Researcher: The target is hypoxanthine-guanine phosphoribosyltransferase from an Acidimicrobiaceae bacterium.

Target sequence: MTSPRLHRTADEIASRIDELAIELVDWLDADTVVVGVLKGCLPFMADLVRRFPVPVEVDFLALSPFAPDSGRVRLTHDLSIDVSGRNVLLVEGVVDTGFRLDYLRRHLVAHGAVGVRVCTLFDRADRRVLPMGLDHVGFDTGASFLVGFGLDHRGEFRNLP

Starting minibinder: SKRERQLEFFRRLIRKLEKVYDDASKNGNKELAREVKKELRQLKREFRRFKKSGKDGEFFDFS

Modeller: All structures and binding effects here are predictions from computed interfaces, not measurements.

Researcher: N29->D in the binder would impair recognition of the target. True?

Modeller: True, predicted recognition is greatly impaired. This loop asparagine only grazes target T76, yet with a charged aspartate there the binder cannot be placed reliably. So faint a contact does not explain the loss.

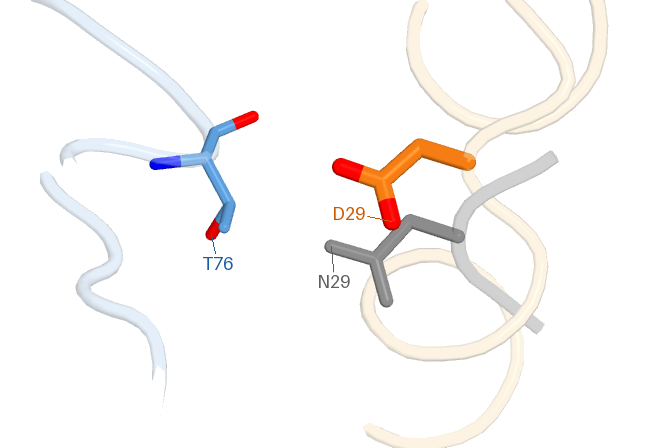
N29->D near target T76, with the old side chain gray, the new one orange and target residues blue. Here and below, any dashes link polar atoms that lie close in one sampled model; only those that persist from model to model count as bonds in the text.

Researcher: Suppose F59->N is introduced. What happens to binding?

Modeller: It is predicted to weaken. F59, in the binder's tail loop, rests against target D47, R50 and R51, whereas asparagine finds no lasting partner. Binder Q6 also loses its hydrogen bond to target R50.

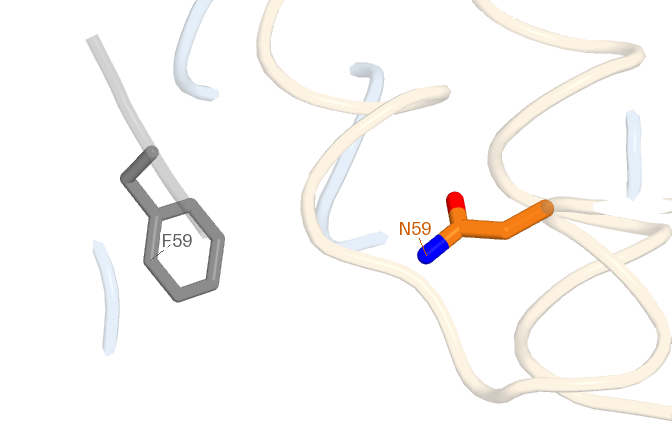
F59->N, with the old binder superimposed on the new pose.

Researcher: Can F59->W be regarded as beneficial for engaging the target?

Modeller: No, it is predicted to be very detrimental. Tryptophan keeps only the contact with target R50, and the binder shifts, losing the Q6 hydrogen bond and F9's packing on target A46 and R50. The larger ring may be hard to accommodate.

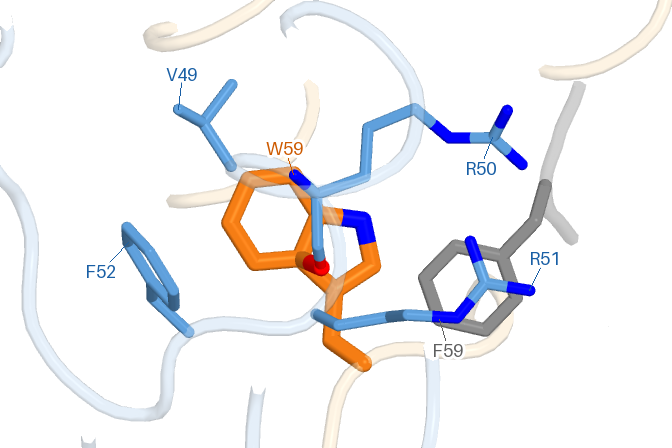
F59->W near target V49, R50, R51 and F52, with the old binder overlaid on the new pose.

Researcher: K16->W would impair recognition. True?

Modeller: True, and severely, in the prediction. K16, on the binder's first helix, lies against target D59 and F60, forming a salt bridge with D59 and a hydrogen bond to S80. The mutant has no dependable binding pose, plausibly because tryptophan removes the charge pairing and adds bulk.

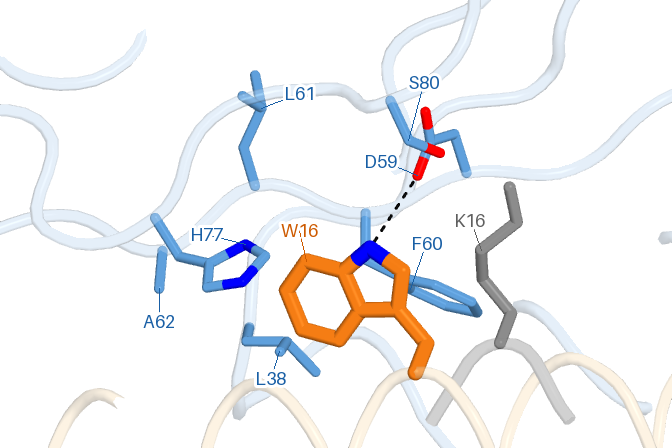
K16->W among target residues including D59, F60, H77 and S80.

Researcher: Suppose the binder carries F50->E. How does binding respond?

Modeller: It is expected to weaken. F50, on the second helix, just brushes target R50. Glutamate forms a salt bridge with that arginine, but the pose moves and binder Q6 and E58 lose their hydrogen bonds to it. The new pairing apparently fails to repay what it disturbs.

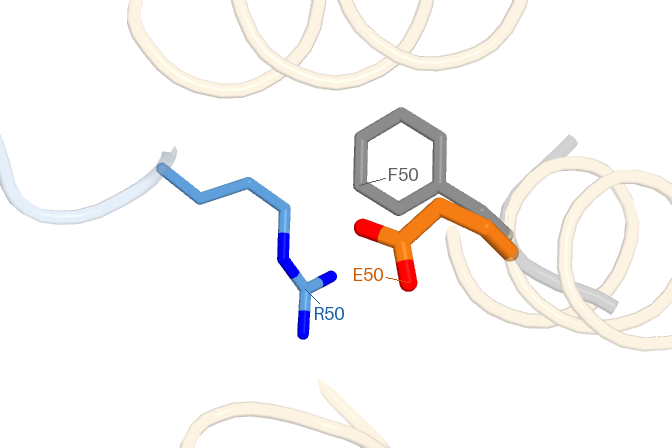
F50->E beside target R50.

Researcher: Is L17->F beneficial for engagement?

Modeller: No, the predicted harm is large. This first-helix leucine nestles against the target's hydrophobic L42 and F60, and with phenylalanine no convincing arrangement emerges. Both side chains are nonpolar, so size or shape is the likely problem.

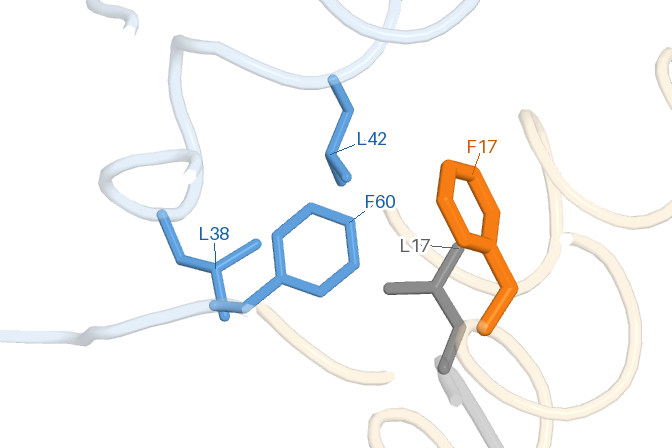
L17->F with target L38, L42 and F60.

Researcher: F62->A would impair recognition. Is that so?

Modeller: Yes, modelled recognition is impaired. The tail's F62 sits against target P43 and D47, while alanine holds no stable contact, presumably for lack of reach. The binder shifts, and its L13 and L43 leave target L42.

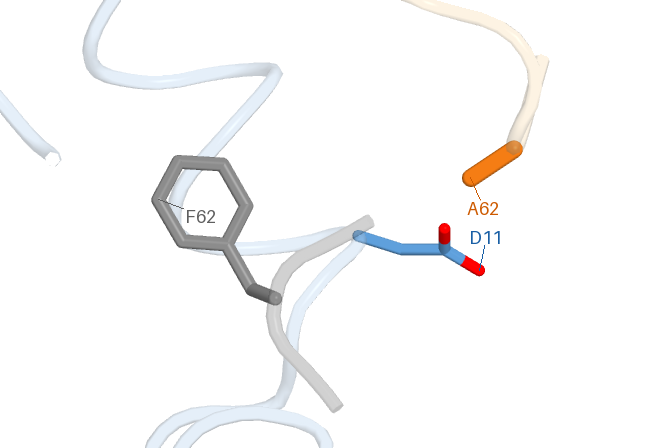
F62->A with target D11, the old binder superimposed on the new pose.

Researcher: Suppose E39->Y is introduced. What becomes of binding?

Modeller: Predicted binding weakens. E39, on the second helix, leans on target L42. Tyrosine keeps that contact, hydrogen bonds to the L42 backbone and reaches target P43. However, the pose moves, binder L13 and L43 lose target L42, and the Q6 hydrogen bond breaks, which may outweigh the local gains.

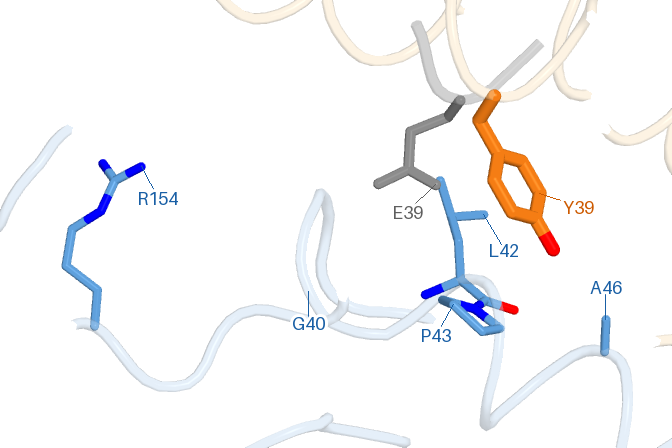
E39->Y near target G40, L42, P43, A46 and R154.

Researcher: Can E58->L be considered beneficial?

Modeller: No, it is computed to be detrimental. The tail's E58 makes a backbone hydrogen bond to target R50. Leucine instead lies against target R51, and in the shifted pose binder F59 loses target D47 and R51. A side chain may therefore matter even where the backbone makes the contact.

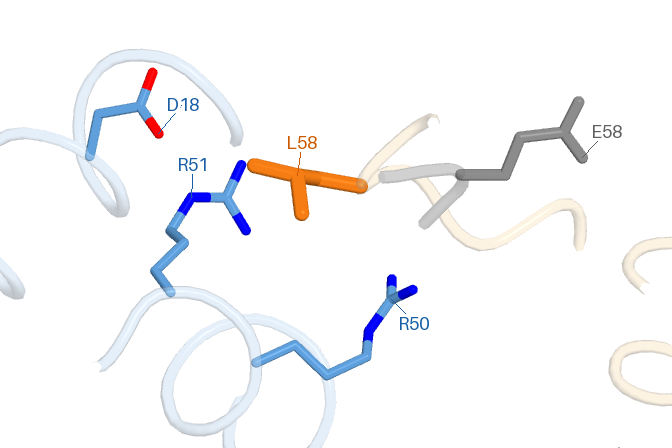
E58->L with target D18, R50 and R51.

Researcher: Q42->E would impair recognition. True?

Modeller: True, predicted recognition suffers. Q42, on the second helix, skims target P43, and glutamate has no persistent contact. The binder moves, loosening its packing on target L42 and bringing its E46 near target D47. Repulsion between those acids may contribute.

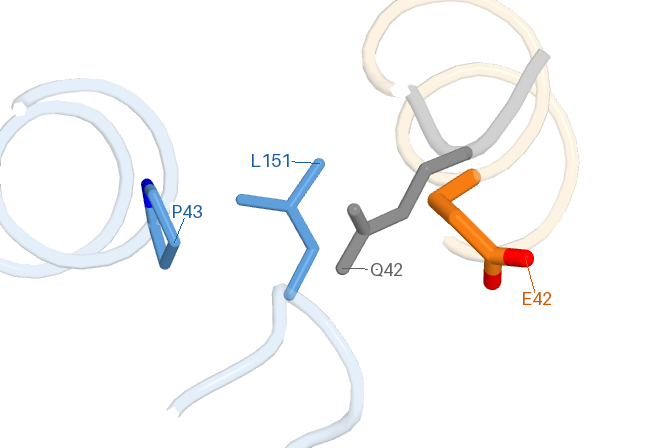
Q42->E near target P43 and L151.

Researcher: Suppose the replacement is F59->H. What happens to binding?

Modeller: Little change is predicted, so the starting design remains the baseline. Histidine gives up the packing on target D47, R50 and R51, and the pose shifts, costing binder F60 and F62 some contacts too. The contacts do not explain why this is tolerated when asparagine is not.

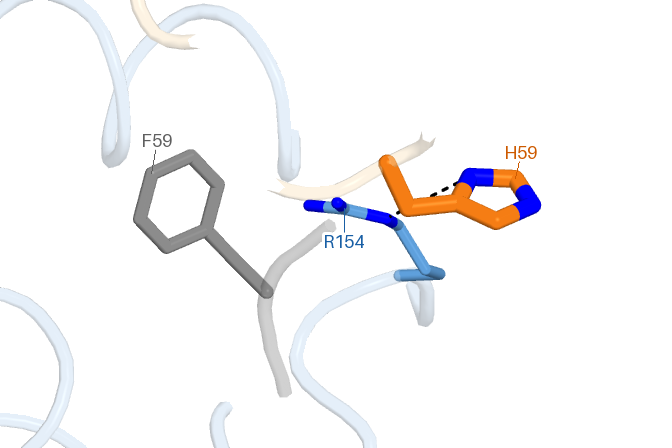
F59->H with target R154, the old binder overlaid on the new pose.

Researcher: Can F62->Y be regarded as beneficial for engagement?

Modeller: Yes, it is predicted to be beneficial, and this mutant becomes the baseline. Where phenylalanine simply rests on target P43 and D47, tyrosine hydrogen bonds to the P43 backbone and to D47. Its hydroxyl probably satisfies these polar groups while the ring preserves the bulk. Elsewhere, binder R5 gains target P53, and binder F9 trades target A46 for P55 and V56, though some packing on target L42 and R50 is lost.

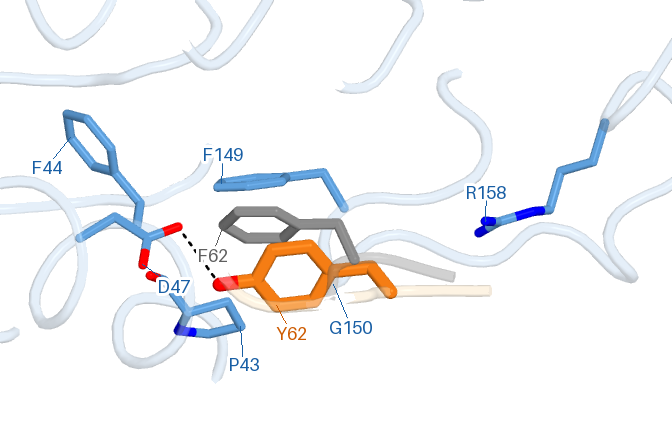
F62->Y among target residues including P43, F44, D47 and F149.

Researcher: Adding F9->M would impair recognition. True?

Modeller: Not true; predicted recognition improves, and the replacement joins F62->Y in the baseline. F9, on the first helix, contacts target V49, R50, P55, V56 and V58. Methionine keeps V49, P55 and V56. Binder R5 gains a hydrogen bond to the target's P53 backbone and packing on V54 and P55, although binder R12 loses its bond to the P55 backbone. A flexible nonpolar chain may let the helix settle better here.

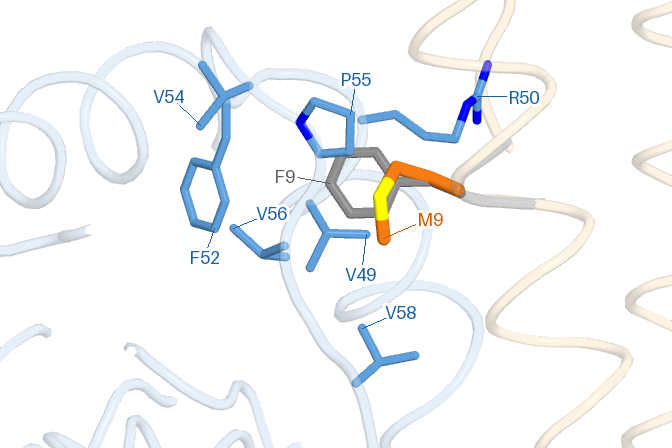
F9->M among target residues including V49, R50, P55, V56 and V58.

Researcher: Suppose D61->P is introduced. How does binding fare?

Modeller: Hardly any change is expected, and the baseline stays. This tail aspartate grazes target G150, and proline brushes L151 just as lightly. Neither seems to contribute much.

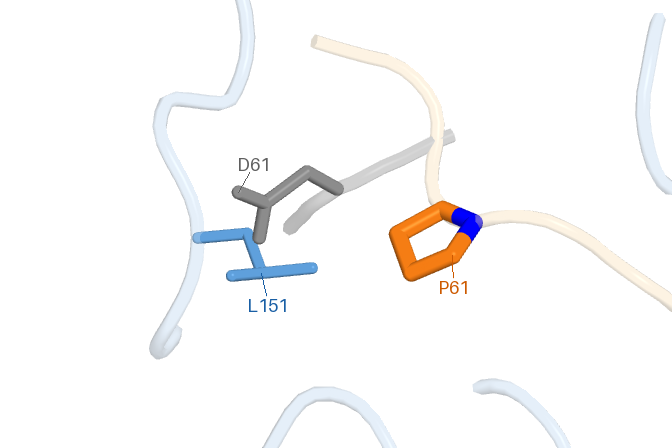
D61->P beside target L151.

Researcher: Is K38->D beneficial for engagement?

Modeller: No, it is predicted to be inconsequential and is not kept. In the starting design this second-helix lysine lies near the like-charged target R154, but in the baseline it has no lasting contact, and neither does aspartate. There may be little repulsion to relieve.

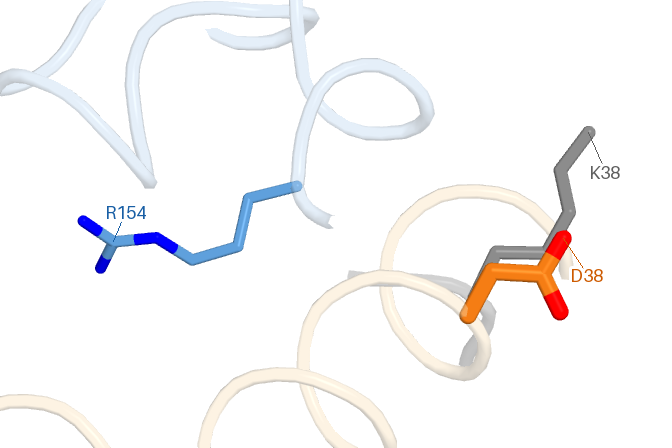
K38->D with target R154.

Researcher: E46->F would impair recognition. True?

Modeller: Not true; modelled recognition stays steady, and the baseline is unchanged. E46, on the second helix, has no regular partner, and phenylalanine only skims target R50. The ring probably buries too little surface to help.

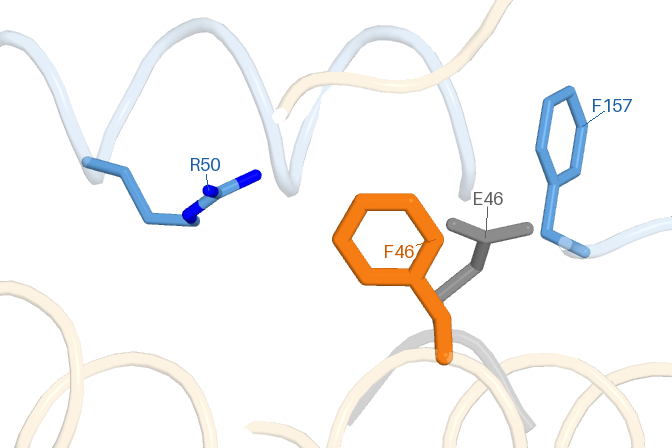
E46->F near target R50 and F157.

Researcher: Suppose F59->Q is introduced. What happens to binding?

Modeller: Predicted binding barely changes, so F59 stays. Glutamine exchanges packing on target D47, R50 and R51 for contact with A14 and a hydrogen bond to R51. Meanwhile binder Y62 loses its contact with target I13 and its hydrogen bond to D47. The gains and losses may cancel.

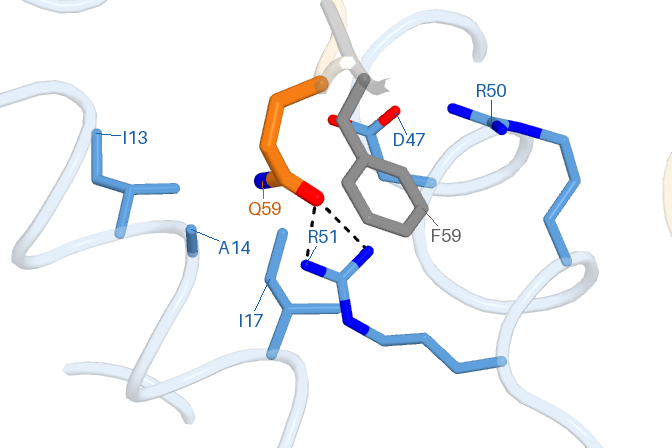
F59->Q with target I13, A14, I17, D47, R50 and R51.

Researcher: Which design is best overall?

Modeller: The one carrying F9->M + F62->Y. It is predicted to bind far better than the start, with a confidently modelled interface.

Final sequence: SKRERQLEMFRRLIRKLEKVYDDASKNGNKELAREVKKELRQLKREFRRFKKSGKDGEFFDYS

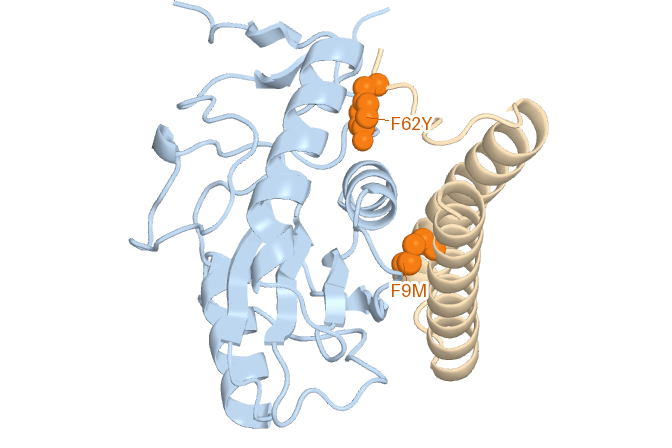
The final complex, with the target pale blue, the binder pale orange and the side chains from F9->M + F62->Y as orange spheres.

Researcher: What does this target want from a binder?

Modeller: The predictions favor a nonpolar core with polar anchors around it. Methionine is preferred to phenylalanine at binder position 9, against target V49, P55 and V56. Binder L13, L17 and L43 together cover the patch around target L42, A46 and F60. Around them, binder K16 and E35 pair with the opposite charges of target D59 and K39, binder Q6 and E58 hydrogen bond to target R50, and binder R5 and R12 bond to the target's backbone.

In the tail, the favored design keeps binder F60 against target P43, A46 and D47, and has tyrosine at 62, which offers both a ring and a hydroxyl. Position 59 is less clear-cut: histidine and glutamine each match phenylalanine in their respective baselines, while asparagine and especially tryptophan fall short.

The predictions argue against bulky aromatics at binder positions 16, 17 and 39, alanine at 62, leucine at 58, and new acids at 29, 42 and 50. They favor judging the whole interface, since a new salt bridge or hydrogen bond can come with a shift that costs established contacts.